The target was a polyketide cyclase, or possibly a single domain of one. Its site consisted mostly of loops and helical segments, taking in the N-terminus, an acidic stretch punctuated by prolines, and a neighbouring patch of proline and isoleucine side chains.

Target sequence: MSVSYSISLPDPAQARGSEPSVSFTAHGADAFAEQLRDALADPAWFQRWLALQPDPDEVDPSMGITDPSATVTGQQADLRINLVATTSIPGDILKHRMHVLAGKHWELRNVR

The starting design, a helical minibinder of 76 residues: MSPELRAEVRRINDKFDRRMRIAKKNLEKFKQEILEAGPDDAAQDIADLEAILAAFFESLKQQHKEELEEAYRAAQ

Predicted complex (target, then binder):
């Protein structure tokens, strides 16, 4: 049906972007998964991010596509949190959202 | 129609023409990336992508209509 992205948060406490209103606020694996799913499935997250941009009308509107069927699971693995996002959202768009949500404190481990 | 309304309608139409053009170009890019990755069921992956993009294109058309309607309402 769709692509599964295996994402690692090697230091979950640091998995925050520069803009608090569009960053992760989670501390546990389930909360991280819920927040990522919301960012993939709910247009409200992208609209908040867009409002922060210097020229919102010039942003590529396809960066804001949503997938209501997106699912995300999260699991604590030792000191890391592993997220698996299953979605039809293209990888470049997913990576942009992860950068906004987590800053540089995430890794893409696998795409299948 | 006032010169101000005419200019606003042109601005809105130009904005959504640009948005539609960019979105269509990105659809082709995303399809090509699926084909280059070579998944076992590329046809299904493309169909799934096209479904979420079809909803996105309809939302964009609806936003275009709503902005034009507001511009006409604000002029009256």
């Amino acid at each position: 049906m769709s692509v599964s992205y295996s994402i690692s948060l090697p230091d979950p406490a640091q998995a925050r972007g520069s803009e608090p209103s569009v960053s992760f606020t989670a501390h546990g694996a389930d909360a991280f998964a819920e927040q990522l799913r919301d960012a993939l499935a709910d247009p409200a997250w992208f609209q908040r991010w867009l409002a922060l941009q210097p020229d919102p009308d010039e942003v590529d509107p396809s960066m804001g596509i949503t997938d209501p069927s997106a699912t995300v699971t999260g699991q604590q693995a030792d000191l890391r949190i592993n997220l698996v996002a299953t979605t039809s959202i293209p990888g470049d768009i997913l990576k942009h959202r992860m950068h906004v949500l987590a800053g540089k404190h995430w890794e893409l481990r696998n795409v299948r | 129609m006032s010169p101000e309304l005419r200019a606003e309608v042109r601005r809105i139409n130009d904005k959504f023409d640009r948005r539609m053009r960019i979105a269509k170009k990105n659809l082709e890019k995303f399809k090509q990336e699926i084909l280059e990755a070579g998944p076992d069921d590329a046809a299904q992956d493309i169909a799934d992508l096209e479904a979420i993009l079809a909803a996105f294109f309809e939302s964009l058309k609806q936003q275009h209509k709503e902005e034009l309607e507001e511009a006409y309402r604000a002029a009256q």

All structures and binding effects described here were computed, and none was measured. Each mutant was made from the best design up to that point, the parent sequence, and compared with it. Substitutions always refer to the binder.

The first mutant combined E to Y at position 33 with D to L at position 48, and its predicted affinity went down. In the parent sequence, E33 on helix 1 sat near the like charge of target D92, while D48 on helix 2 grazed target M1, S2 and S88. Removing a repulsion might have been expected to help, but the mutant could not be placed reliably on the target, and the two effects could not be separated.

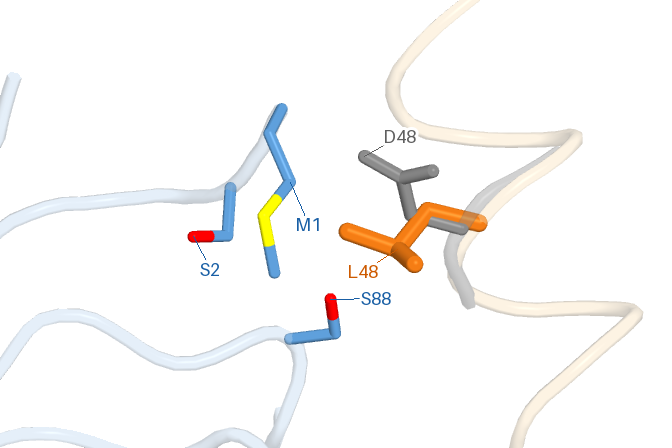
D to L at position 48, overlaid on the parent pose, with the old side chain gray, the new one orange, and target M1, S2 and S88 blue. In every panel, a dashed line is a polar contact in that particular model; the text counts only contacts that most of the models share.

Modelled next was R to H at position 18, which appeared to impair binding. This helix 1 arginine had formed a salt bridge with target E58. Histidine is shorter and mostly neutral, so it probably could not maintain that pairing, although the mutant's structure was too uncertain to confirm this.

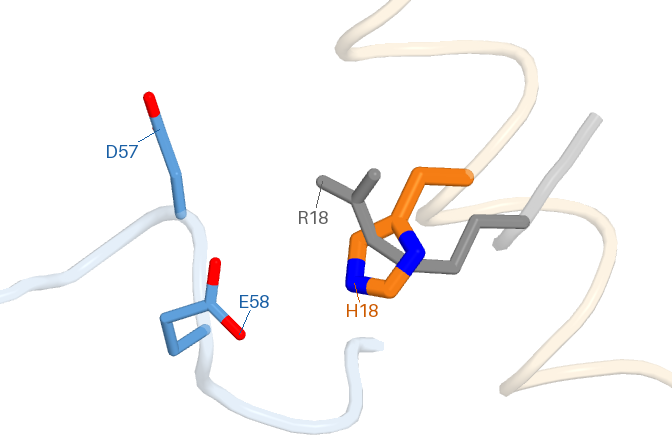
R to H at position 18, beside target D57 and E58.

D to V at position 48, on its own, weakened predicted binding. A branched hydrophobe replaced an aspartate that had only brushed target M1, S2 and S88, and no dependable binding mode emerged. Such light contacts did little to explain the loss.

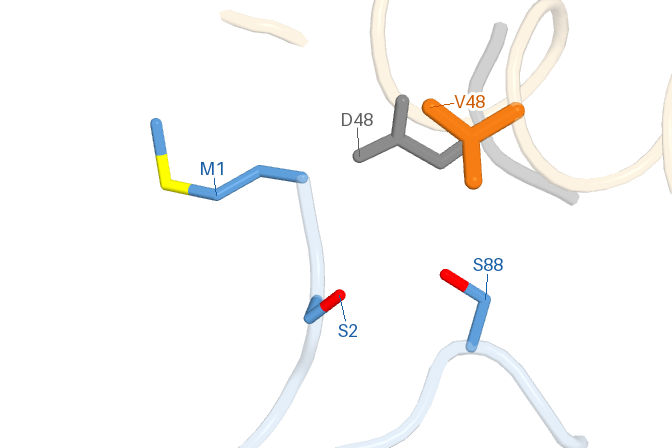
D to V at position 48, with target M1, S2 and S88.

For D to W at position 48, the computed verdict was poorer binding. Again the complex was ill defined. With leucine, valine and tryptophan all appearing in poorer mutants, I suspected that the space beside the target's N-terminus and S88 was unsuited to bulky or branched hydrophobes.

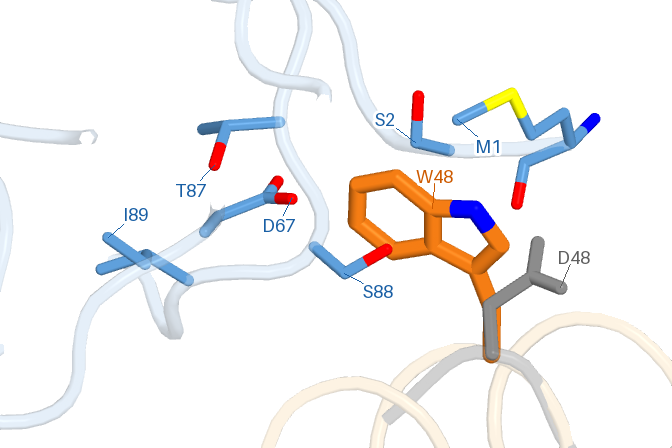
D to W at position 48, overlaid on the parent pose, with target M1, S2, D67, T87, S88 and I89.

What I to N at position 22 produced in the model was weaker binding. The isoleucine, on helix 1, had rested against target D60. Asparagine offers less nonpolar surface for such packing, which may have mattered, but its own contacts could not be established.

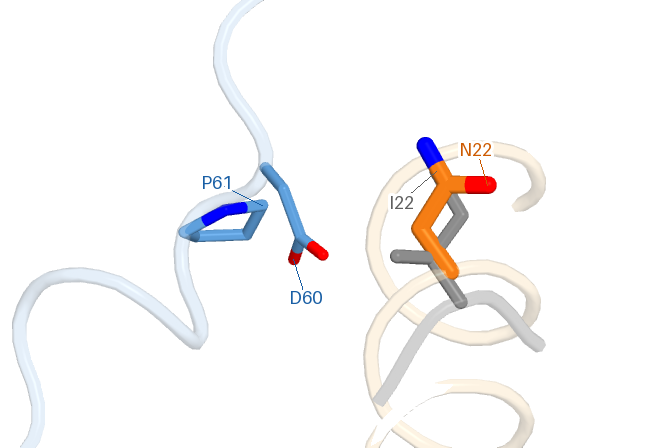
I to N at position 22, near target D60 and P61.

Carrying I to F at position 22, the binder was expected to attach less firmly. There was no trustworthy arrangement to show what became of the contact with target D60. Since both a polar and an aromatic replacement fared worse, isoleucine's particular size and shape seemed to count for more than hydrophobicity alone.

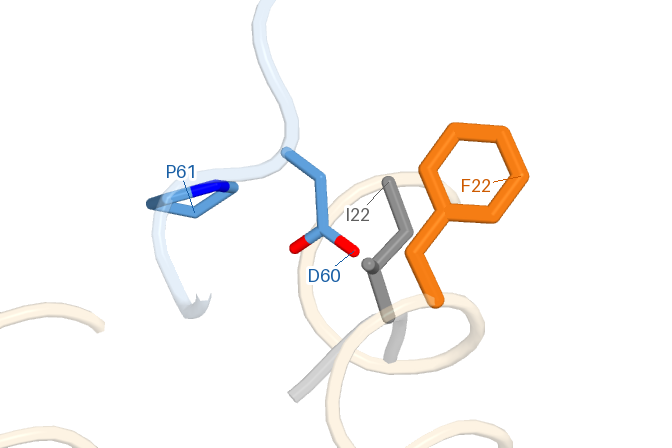
I to F at position 22, near target D60 and P61.

With Q to E at position 44 and D to A at position 48, predicted affinity stayed about the same. Both new helix 2 side chains lay against target M1, which their predecessors had hardly reached, but this brought no clear advantage. A small residue at 48 was apparently tolerated, at least in this pairing. The starting design remained the parent sequence.

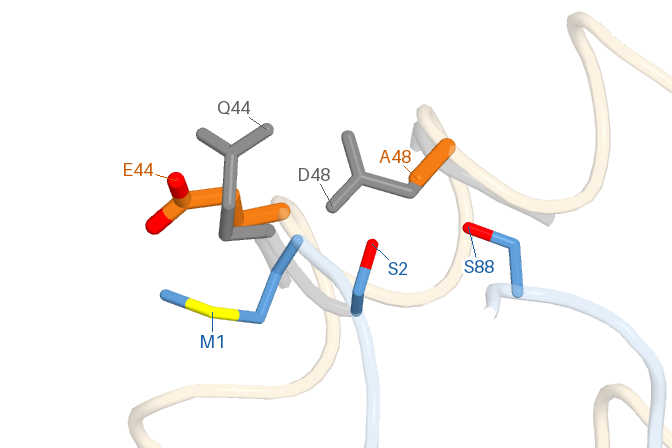
Q to E at position 44 and D to A at position 48, with target M1, S2 and S88.

When R to Y at position 19 was modelled, it appeared to enhance binding greatly. The helix 1 arginine had leaned on target P61. Tyrosine kept that contact, added packing against target D57, and hydrogen bonded to the D57 backbone. An aromatic ring sits well against proline, and a hydroxyl on a rigid ring can anchor it to a nearby main chain, which plausibly explained the gain. Elsewhere, binder Q44 settled onto target M1, while binder I22 lost its packing with target D60 and binder K29 its salt bridge with target D92. This mutant became the parent sequence.

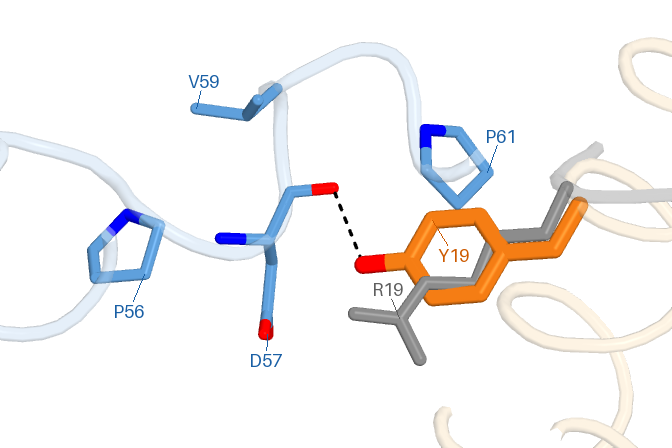
R to Y at position 19, among target P56, D57, V59 and P61.

F to Y at position 30, together with L to Q at position 49, sharply weakened predicted binding. Binder F30 had covered target P90 and I93 from helix 1, with L49 meeting P90 from helix 2. The tyrosine retained only P90, and the glutamine exchanged its packing role for a hydrogen bond to the backbone of target S88. Binder I52 also lost target I89. Gains elsewhere, including the return of the salt bridge from binder K29 to target D92, did not compensate. The likely cost was putting polar groups on a hydrophobic patch, though neither substitution was tested alone.

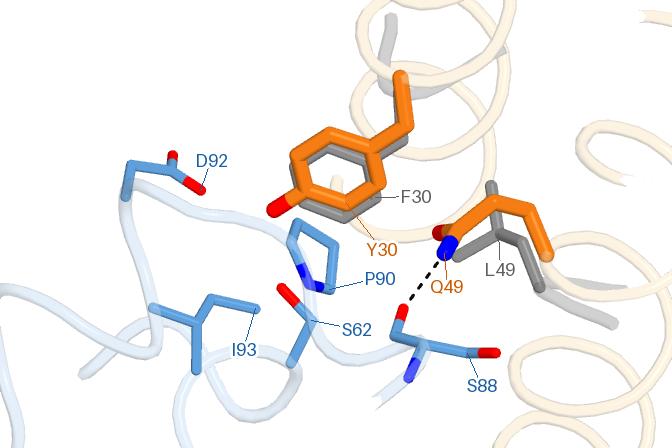
F to Y at position 30 and L to Q at position 49, with target S62, S88, P90, D92 and I93.

The net prediction for D to Q at position 45 with D to G at position 48 was improved binding. On helix 2, D45 had only skimmed target M1 and S2, whereas the longer, neutral glutamine packed against target V3. D48, which in this parent hydrogen bonded to the backbone of target M1, gave way to a glycine that scarcely reached target S88. The new packing, reduced crowding or removal of negative charge near an acidic target could each have contributed. Both substitutions were carried forward.

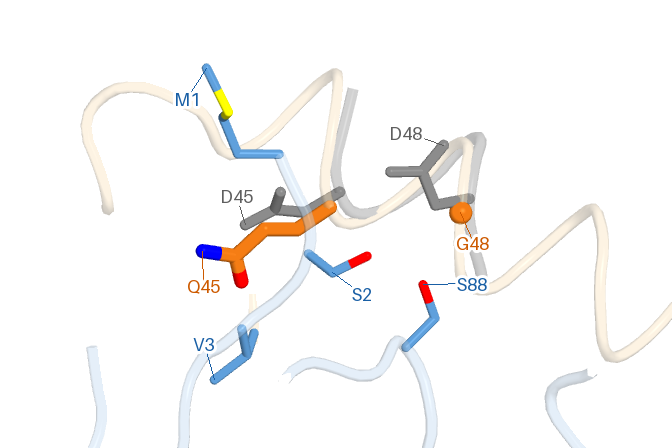
D to Q at position 45 and D to G at position 48, with target M1, S2, V3 and S88.

I to H at position 52 produced much weaker computed binding. From helix 2, the isoleucine had nestled among target D67, S88 and I89. A flat, polar imidazole was presumably a poor fit there, but the mutant found no well-defined position on the target from which to judge.

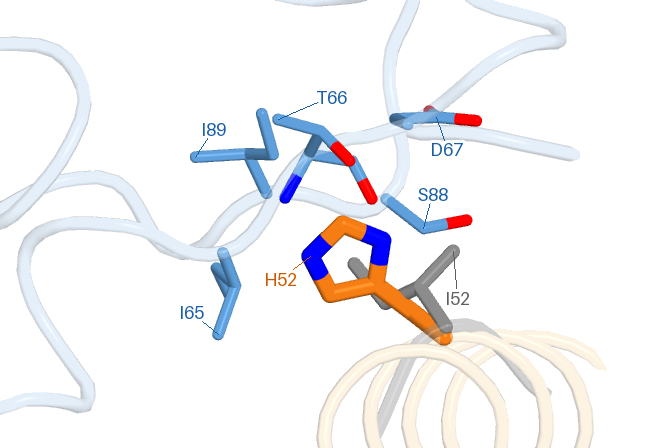
I to H at position 52, overlaid on the parent pose, with target I65, T66, D67, S88 and I89.

With Q to N at position 44, the binder was expected to hold on about as firmly as before. The shorter amide packed against target M1, which glutamine only grazed in this parent. That contact seemed to be worth little, and the substitution was not kept.

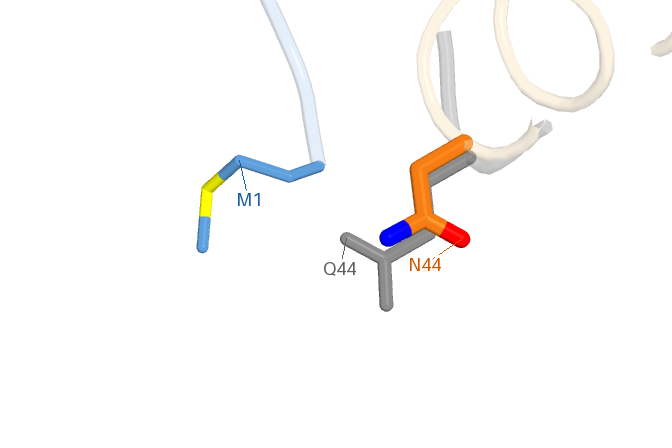
Q to N at position 44, beside target M1.

For Q to I at position 44 plus Q to V at position 45, predicted affinity fell steeply. Isoleucine made closer contact with target M1, but valine barely reached target V3, where glutamine had packed. Binder I22 also lost a contact it had been making with target P61. Because position 44 had tolerated other changes, the shorter side chain at 45 was my main suspect, though this pair could not prove it.

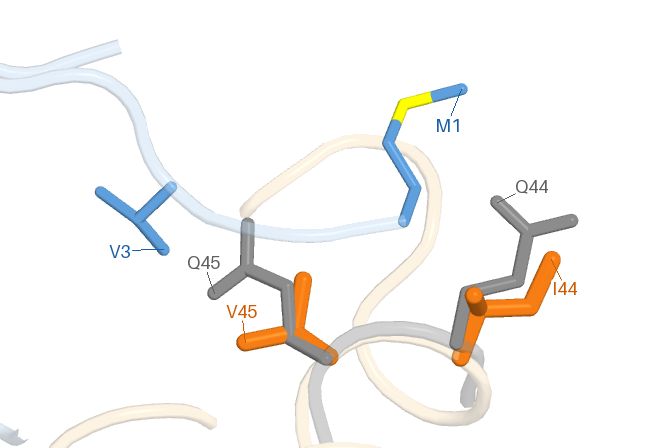
Q to I at position 44 and Q to V at position 45, with target M1 and V3.

In the model, K to Y at position 15 appeared to impair binding severely. The helix 1 lysine had both lain along target D57 and formed a salt bridge with it. The mutant's placement was unreliable, but loss of the positive charge was a reasonable explanation. Unlike the arginine at 19, this basic residue had been paired with a target carboxylate, a role tyrosine could not fill.

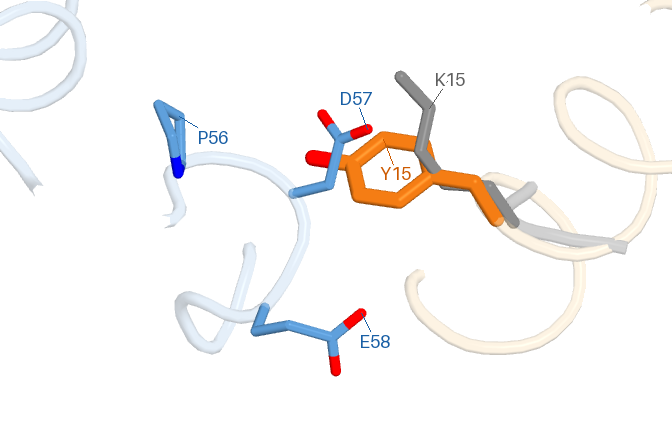
K to Y at position 15, overlaid on the parent pose, with target P56, D57 and E58.

L to F at position 53 strengthened predicted binding. Both side chains reached from helix 2 to target I65, so no new partner accounted for the gain. The larger ring may simply have covered that isoleucine more fully. Phenylalanine joined the parent sequence.

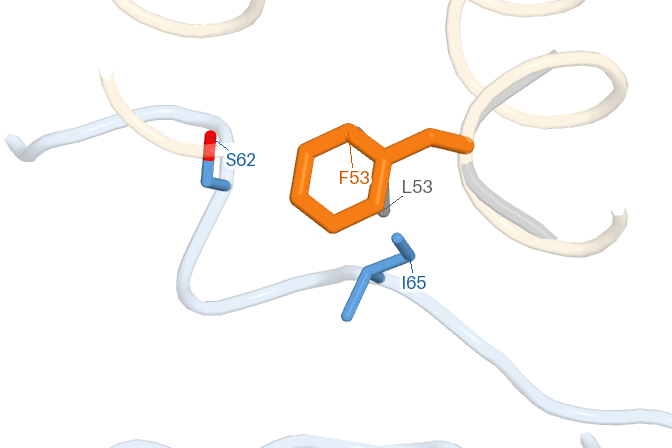
L to F at position 53, near target S62 and I65.

The computed result for Q to V at position 44 was essentially unaffected binding. Glutamine rested against target M1 in this parent, and valine did the same, suggesting that the amide was dispensable. The parent sequence was retained.

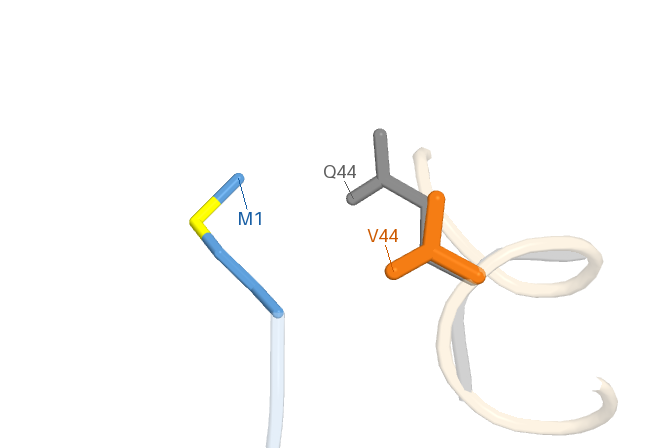
Q to V at position 44, beside target M1.

The best design therefore carried R to Y at position 19, D to Q at position 45, D to G at position 48 and L to F at position 53. It was predicted to bind far better than the starting design, with a confidently modelled interface.

Its sequence: MSPELRAEVRRINDKFDRYMRIAKKNLEKFKQEILEAGPDDAAQQIAGLEAIFAAFFESLKQQHKEELEEAYRAAQ

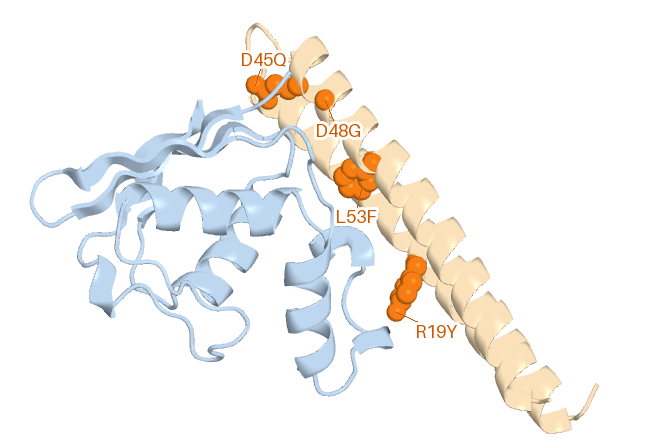
The whole final complex, with the target pale blue, the binder pale orange, and side chains that differ from the start as orange spheres.

Along helix 1, the predictions favored long, positive side chains facing the target's acidic stretch: binder K15 against target D57 and binder R18 against target E58. They also favored tyrosine at 19, spanning target P61 and the D57 backbone, and isoleucine at 22. Binder R11 paired with target D57, and binder N26 hydrogen bonded to target D60 and S62, although neither position was varied.

Across the rest of the site, the models preferred hydrophobic packing, with binder F30 and L49 around target P90, binder I52 against target I65, D67, S88 and I89, and binder F53 on target I65, beside the untested binder F56. Near the target's N-terminus, they favored glutamine at 45 together with glycine at 48, while position 44 accepted several side chains. They argued against bulky or branched hydrophobes at 48, removing the charges at 15 or 18, and introducing polar groups at 52 or at 30 and 49 together.